Researcher: This site offers a binder small nonpolar side chains and backbone groups along its strands, with charged residues nearby. The problem is to cover the greasy surface while satisfying the polar groups. The target is a DUF1349 domain-containing protein from Phycisphaera sp.

The target sequence is: MNRTVILKHTLPDGSWHYDWLIQINQDDAMPLLTFRTGHRRPDELGNFQAERISDHRAFYLDYEGPISEGRGEVIRVAAGEVVSAAISRSAFAVVLAFDDRKLEFAGAPIGEGRWSVTVAKG

The starting minibinder, 91 residues long, is: MSKKEEFKKKLKELKKRLKEAAENGRIDEVIEILEEMIKLVEKYLKALEESGSSPENEEEIRDLRNYAAFLRAFLRIFKSGDEVYLKLEDD

Folding the sequences together gives this model.
């Protein structure tokens, strides 16, 4: 089963943001589809915008703690499973399960690395 | 049966057909079923919008609009001609 996590990245100055990681291939060598969602947790109802960032390695599915070179630390605030996914370079439609709650996400780029994401109950 | 119950029943049937078509690689059927699902959702959404507002209706309308967007993204991905990673599971 493919996995998803939400990480809270806290910088040394105390500011923070969430990173949303979605595994699209069970090969651990393959990168994770990754978005930065600012102060918005993606596992809550309500539409949001996100920044597509460099895909993260699968290592971050299980890692909590300091990030090298003094870049702060990450804490996993949610973990779930990818129930269904259709993903291309220009859009995604994914169903993610966090505990017993399923959420349906549609993402599309709106320019300059930003994506619009809609959320529906499953 | 209420309009809501009829909608849910028809949608559940289409979801079952969608999964079967996708598991068997019948992409043309996947596209047809998604189009059917979108029509069903939009028809029910229009009926709700025309029936007047309440807090419960407004929440359902918002959720249905987002679900229609999800289905349209799904459809767009299959129609794009791009390489597609696809995984479907039972609901």

Modeller: Its third helix lies against the target, and a strand near its C-terminus pairs with a target strand. All structures and binding effects here are computed, not measured, and may be mistaken.

Researcher: What's your verdict on D91E: a help, a hindrance, or neither?

Modeller: Neither, by prediction. The binder's terminal Asp91 forms a salt bridge with target Lys102, which the longer glutamate hardly reaches. That bridge seems dispensable, and the parent sequence stays.

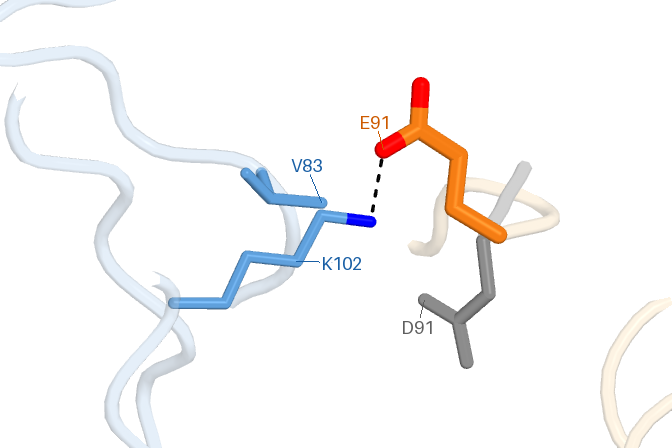
D91E near target Val83 and Lys102, with the old side chain gray, the new one orange and target residues blue. In every panel, a dashed line is a polar contact in that particular model; the discussion ignores those that don't recur across predictions.

Researcher: Evaluate F70G: better binder, worse, or equivalent?

Modeller: A far worse binder is predicted. Phe70, on the third helix, covers target Ala93, Val94, Val95, Glu104 and Phe105. The mutant has no reliable placement, probably because glycine removes that nonpolar cover and can also loosen a helix.

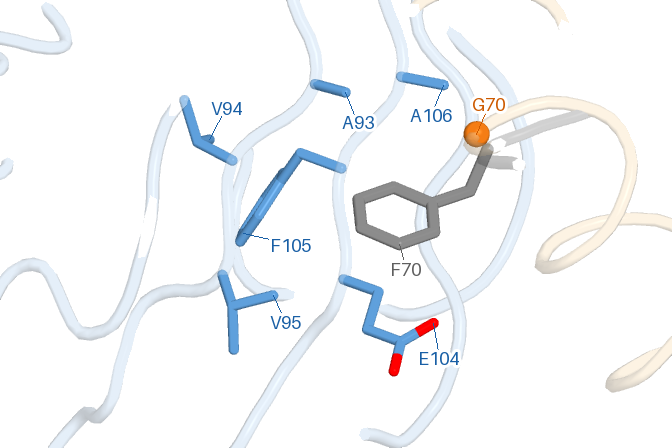
F70G beside target Ala93, Val94, Val95, Glu104 and Phe105.

Researcher: What's the likely effect of D63W/I77L/L88S?

Modeller: Likely a large loss. In the parent sequence, Asp63 hydrogen-bonds to the backbone of target Lys121, Ile77 rests against target Ala86, Ala91 and Phe92, and Leu88 only grazes the target. The mutant finds no convincing fit, and the blame can't be divided among the mutations.

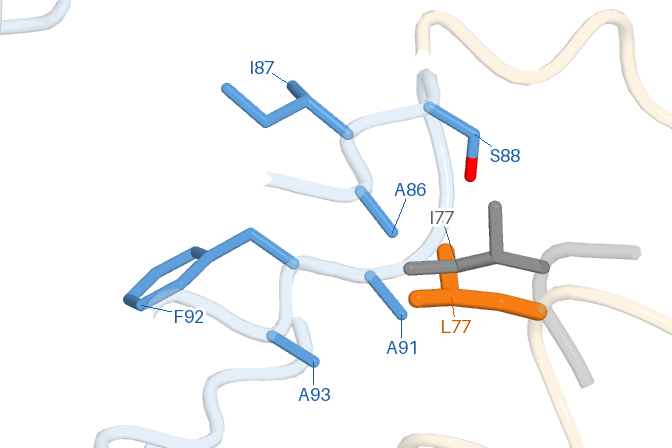
I77L near target Ala86, Ala91 and Phe92.

Researcher: Does K87Y improve complementarity?

Modeller: No, predicted binding is about unchanged. This strand position keeps its backbone pairing with target Ala85. Tyrosine adds contact with target Asn2 and Val82, plus a hydrogen bond to the Asn2 backbone. Meanwhile binder Asp63 loses its hold on target Ala120 and Lys121, perhaps offsetting that. Lysine stays.

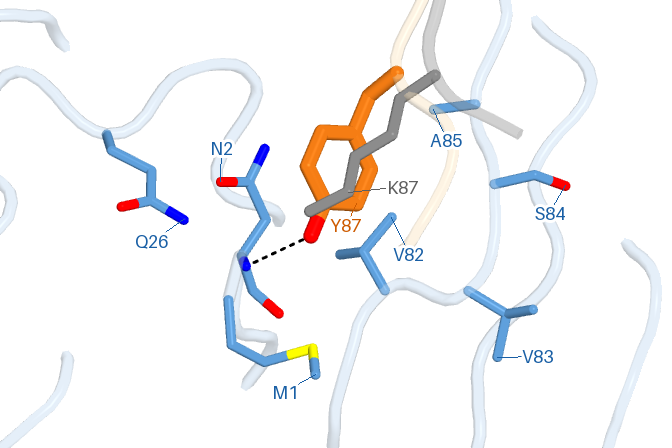
K87Y near target Asn2, Val82 and Ala85.

Researcher: If F74Y/Y85H/L86M were the only difference from the parent sequence, would binding remain the same?

Modeller: Yes, it is expected to. Tyr74 meets target Ala86 and Ala93 as phenylalanine does. On the binder strand, His85 gives up tyrosine's hydrogen bonds to target Asn2 and Ile24 but keeps backbone pairing with target Ile87, while Met86 loosens against target Ala86. The set is tolerated but not kept.

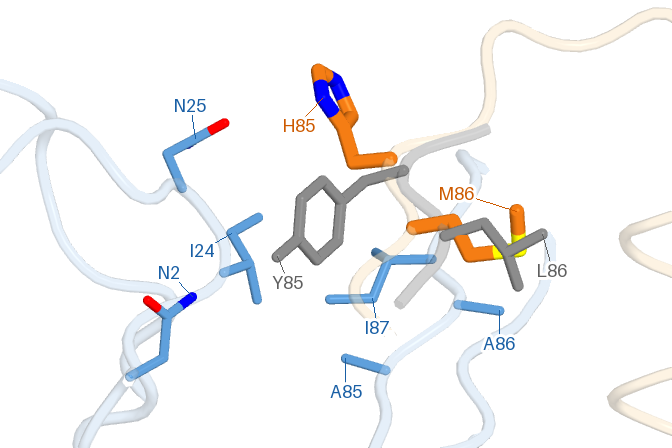
Y85H/L86M beside target Asn2, Ile24, Ala86 and Ile87.

Researcher: Is A22M/D63N/E89A a help, a hindrance, or neither?

Modeller: A predicted help, and it becomes the parent sequence. Position 22, on the first helix, has no steady target contact either way. Asn63 keeps aspartate's hydrogen bond to the target Lys121 backbone. Ala89 gives up most of glutamate's contact around target Met1 and Val83, and binder Glu59 loses its salt bridge to Lys121. These contacts don't explain the gain, and no single mutation can take the credit.

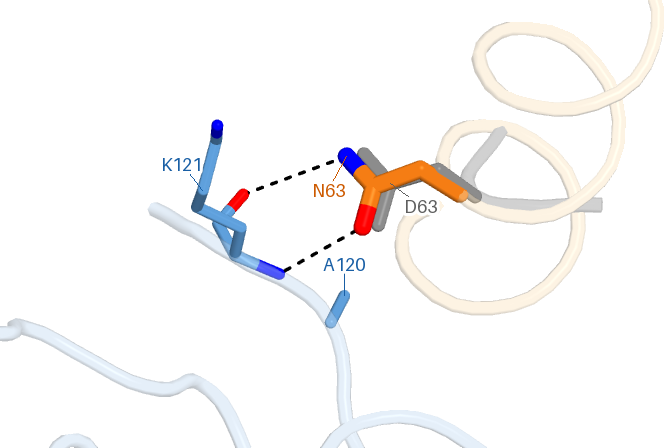
D63N beside target Ala120 and Lys121.

Researcher: How does Y67F/F70L/F78M compare: better, worse, or equivalent?

Modeller: Far worse in the prediction. In the parent sequence's third helix, Tyr67 leans on target Glu104, Phe70 covers the patch around target Val94, and Phe78 skims target Ala86. No dependable complex emerges. Losing the Phe70 ring is a plausible cause, given the glycine result, but it isn't isolated here.

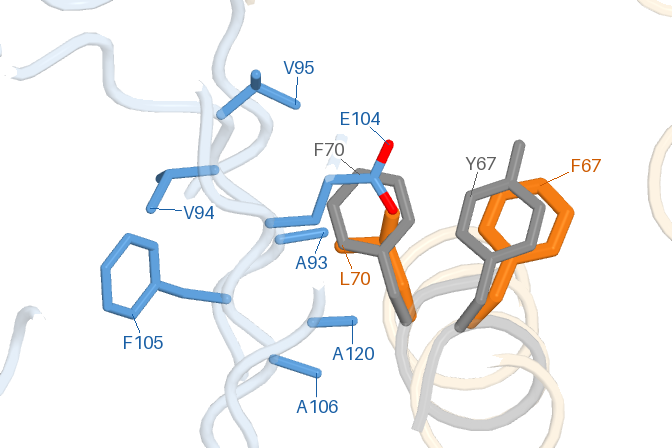
F70L/Y67F near target Ala93, Val94, Val95, Glu104 and Phe105.

Researcher: What is D82I likely to do?

Modeller: Likely weaken binding greatly. Asp82, in the loop before the binder strand, hydrogen-bonds to target Ser90. Isoleucine can't do that, and its branched side chain may suit the turn poorly. The mutant's placement is too uncertain to tell which matters.

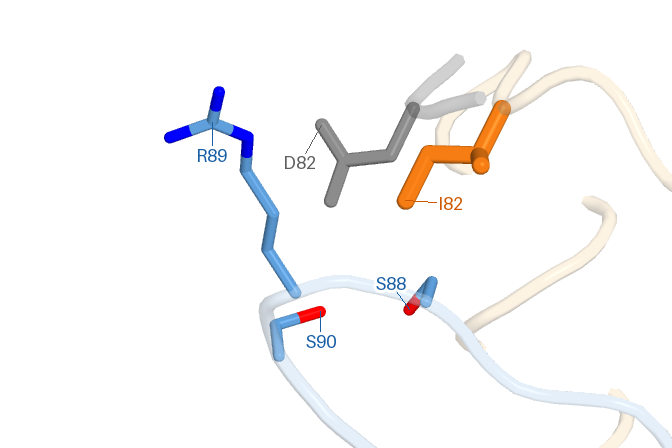
D82I laid onto the earlier design's pose, near target Ser88, Arg89 and Ser90.

Researcher: Does N66D/A69M/D82L make the surfaces fit better?

Modeller: No, predicted binding worsens sharply. The parent's Asn66 hydrogen-bonds to target Asn47 and the backbone of target Val119, while Ala69 sits lightly by target Ala106 and Thr118. The mutant changes both, removes Asp82 again, and settles into no trustworthy position. Any of these could contribute.

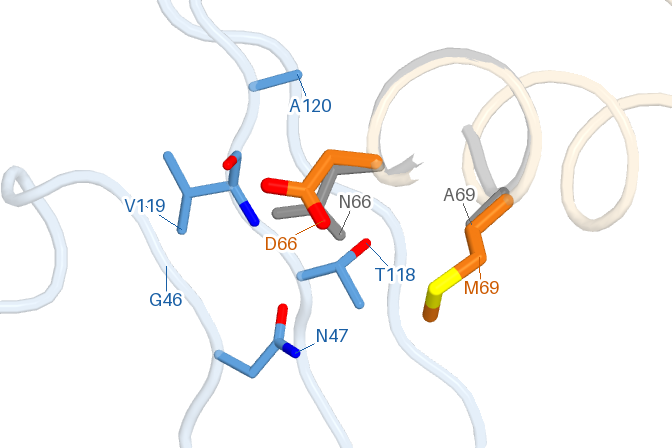
N66D/A69M laid onto the earlier design's pose, near target Asn47, Thr118 and Val119.

Researcher: With N66D as the only difference, would binding stay the same?

Modeller: No, it is predicted to decrease. Asp66 touches target Ala120 but loses the hydrogen bonds to Asn47 and Val119, and binder Asn63 loses its bond to target Lys121. An amide can both donate and accept hydrogen bonds, whereas a carboxylate only accepts, so this spot probably needs a donor.

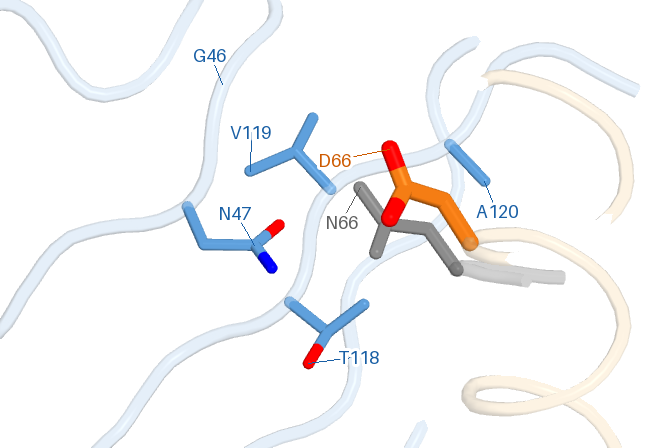
N66D beside target Asn47, Val119 and Ala120.

Researcher: Your verdict on Y85K: help, hindrance, or neither?

Modeller: Neither, really, as modelled. Lys85 loses tyrosine's hydrogen bonds but still touches target Ile24 and pairs with the backbone of target Ile87. As with histidine, the backbone seems to matter more than the side chain. Tyrosine stays.

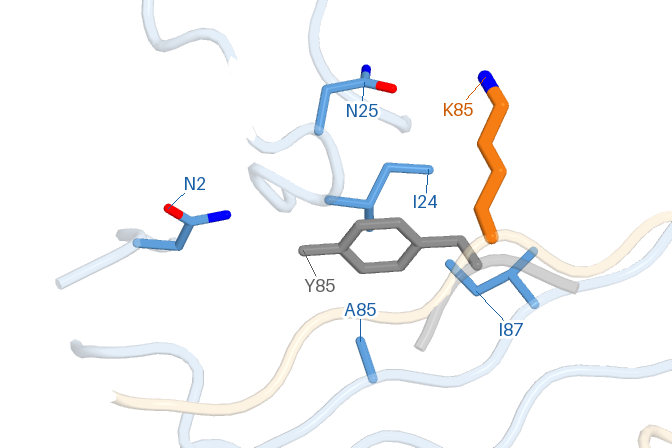
Y85K near target Asn2, Ile24 and Ile87.

Researcher: Evaluate F74E: better, worse, or equivalent?

Modeller: A far better binder is predicted, and it is the new parent sequence. On the third helix, Phe74 touches target Ala86 and Ala93, while glutamate touches only Ala93. Binder Asn63, Asn66 and Ala69 gain contact with target Lys121, Val119 and Thr118 respectively. Perhaps removing the ring lets the helix settle, though no new salt bridge explains the gain. Binder Asp82 also loses its bond to target Ser90, so that bond alone probably doesn't account for the D82I result.

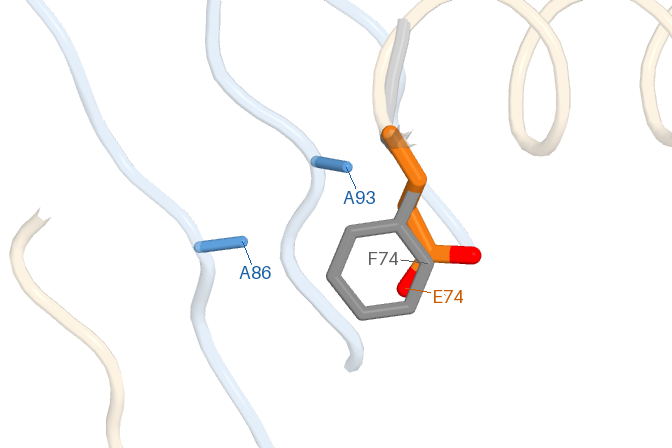
F74E beside target Ala86 and Ala93.

Researcher: What's the likely effect of E83F?

Modeller: Likely no real change, so Glu83 stays. Either side chain in this binder loop only brushes target Ile87 and Ser88. Binder Val84 gains backbone pairing with Ile87, but binder Asp82 loses a salt bridge to target Arg89, and such shifts may cancel.

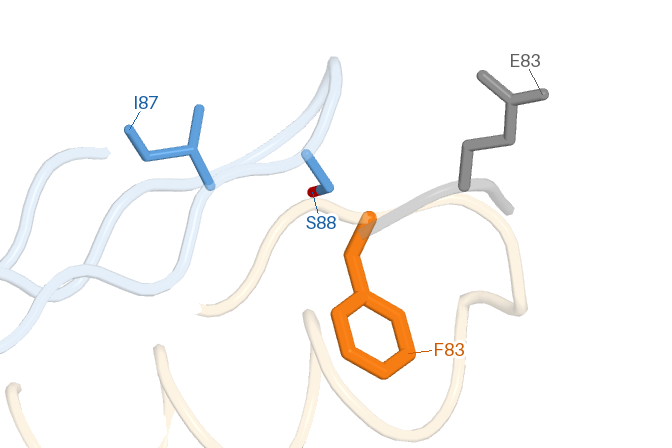
E83F near target Ile87 and Ser88.

Researcher: Does N66I improve complementarity?

Modeller: No, computed binding worsens greatly. Isoleucine still touches target Thr118, Val119 and Ala120, but cannot hydrogen-bond to Asn47 or the Val119 backbone. Binder Asn63 also loses its grip on target Ala120 and Lys121. Together with aspartate, this suggests that the amide's hydrogen bonds hold this part of the helix down.

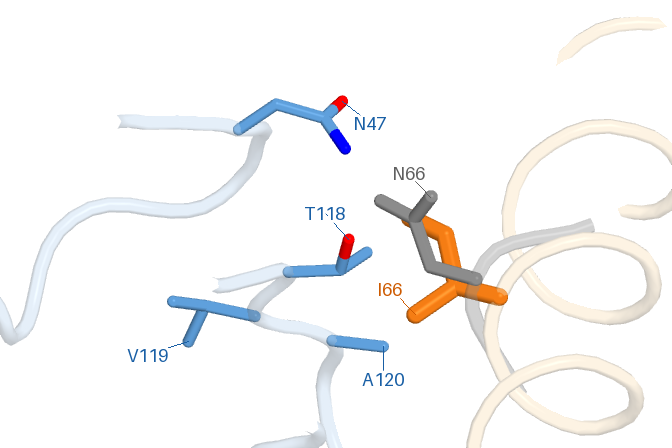
N66I beside target Asn47, Thr118, Val119 and Ala120.

Researcher: If only Y67D/L86F/A89G differed, would binding remain the same?

Modeller: No, it is expected to fall steeply. Asp67 replaces a ring lying against target Glu104 with a like charge. Phe86 touches target Ala86 as leucine does, and Gly89 keeps backbone pairing with target Val83 but loses alanine's other contact there. Repulsion is a reasonable suspect, although the mutations aren't separated.

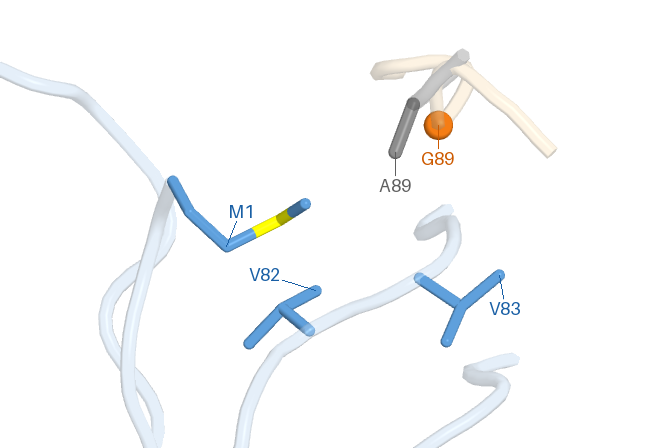
A89G near target Met1, Val82 and Val83.

Researcher: Would you call A73R a help, a hindrance, or neither?

Modeller: A predicted hindrance. Ala73, on the third helix, sits against target Ala106. Arginine keeps that contact but finds no charged partner, while binder Ile77 loses touch with target Ser88 and binder Ala69 with target Thr118. A long, charged side chain may be awkward against this nonpolar spot.

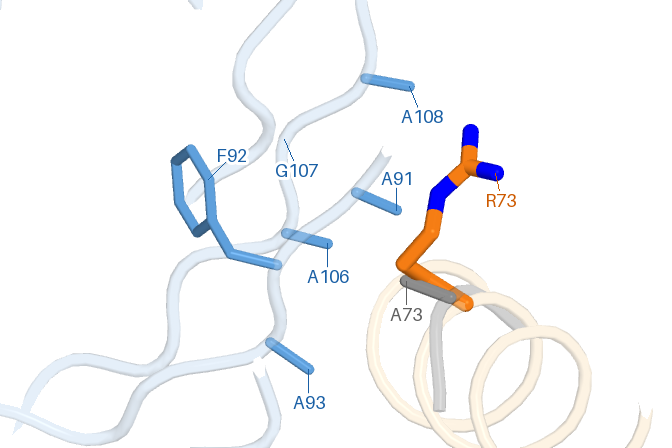
A73R near target Ala93, Ala106 and Ala108.

Researcher: Evaluate K87Y on the present parent sequence: better, worse, or equivalent?

Modeller: Better, by prediction, and it is carried forward. Lysine already touches target Asn2 here. Tyrosine adds a hydrogen bond to that residue's backbone and contact with target Val82, keeping the pairing with target Ala85. This time binder position 63 holds its contacts, which may be why a previously neutral mutation now helps.

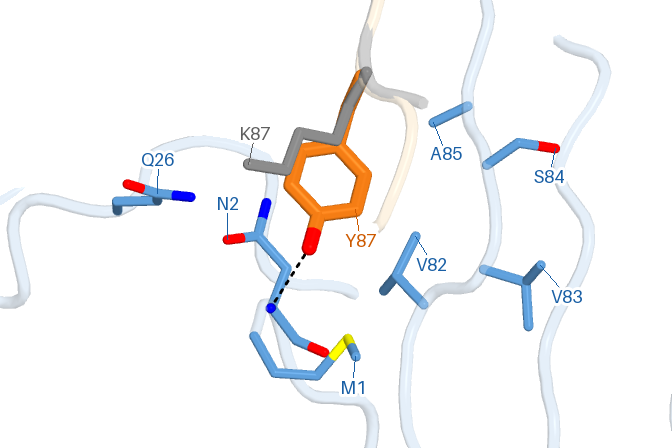
K87Y beside target Asn2, Val82 and Ala85.

Researcher: What's the likely effect of Y87F?

Modeller: Likely no real change. Phenylalanine lacks the hydroxyl that bonds to target Asn2, but still rests against Asn2 and target Val82. That suggests the ring supplies most of the benefit. The parent sequence keeps tyrosine.

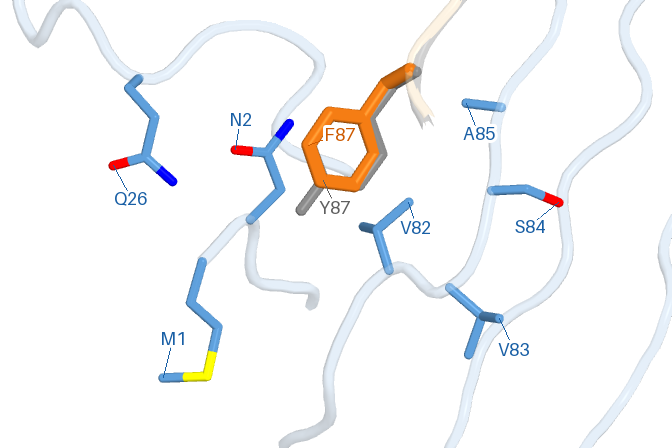
Y87F beside target Asn2, Val82 and Ala85.

Researcher: Does Y67F improve the fit?

Modeller: No, predicted binding is essentially unchanged, and tyrosine stays. Both rings lie against target Glu104, so the hydroxyl appears unnecessary. This also points toward F70L or F78M as the trouble in the earlier Y67F/F70L/F78M mutant.

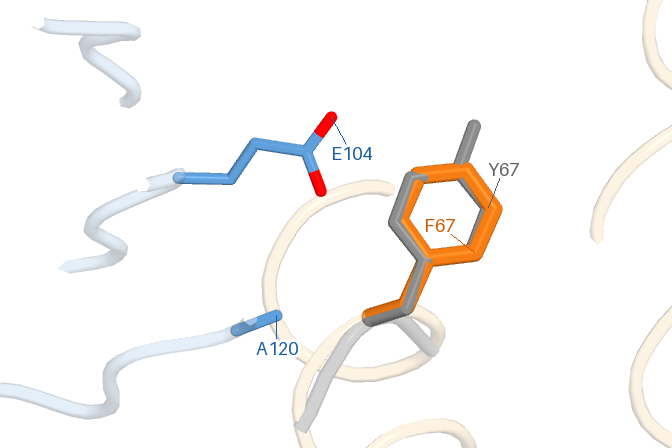
Y67F near target Glu104 and Ala120.

Researcher: Which design is best overall?

Modeller: The one carrying A22M/D63N/F74E/K87Y/E89A. It is predicted to bind far better than the starting design, with a confidently modelled interface.

Its sequence is: MSKKEEFKKKLKELKKRLKEAMENGRIDEVIEILEEMIKLVEKYLKALEESGSSPENEEEIRNLRNYAAFLRAELRIFKSGDEVYLYLADD

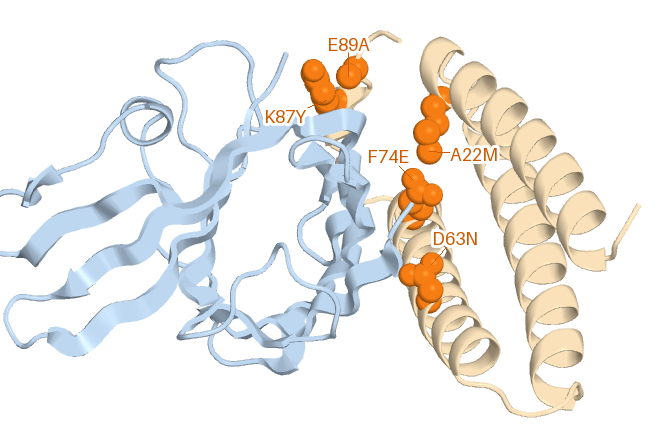
The final complex, with the target pale blue, the binder pale orange and side chains that differ from the start as orange spheres.

Researcher: What does this target want from a binder?

Modeller: The predictions favor a helix that combines nonpolar cover with well-placed hydrogen bonds. Binder Phe70 covers target Ala93, Val94, Val95 and Phe105, while Asn66 bonds to target Asn47 and the Val119 backbone, supported by binder Asn63 at target Lys121. Either tyrosine or phenylalanine serves at binder position 67. Further along, they favor alanine over arginine at 73 and glutamate over phenylalanine at 74. Binder Ile77 covers target Ala86, Ala91 and Phe92, though it is never varied alone.

They also favor a binder strand whose positions 85, 87 and 89 pair with the backbone of target Ile87, Ala85 and Val83. Position 85 tolerates different side chains, while an aromatic ring at 87 helps once the other retained mutations are present.

The changes to avoid in the binder are stripping the ring from 70, replacing the amide at 66 with an acid or a hydrocarbon, and putting a branched nonpolar residue in place of Asp82. A negative charge facing target Glu104 is also suspect, on less direct evidence.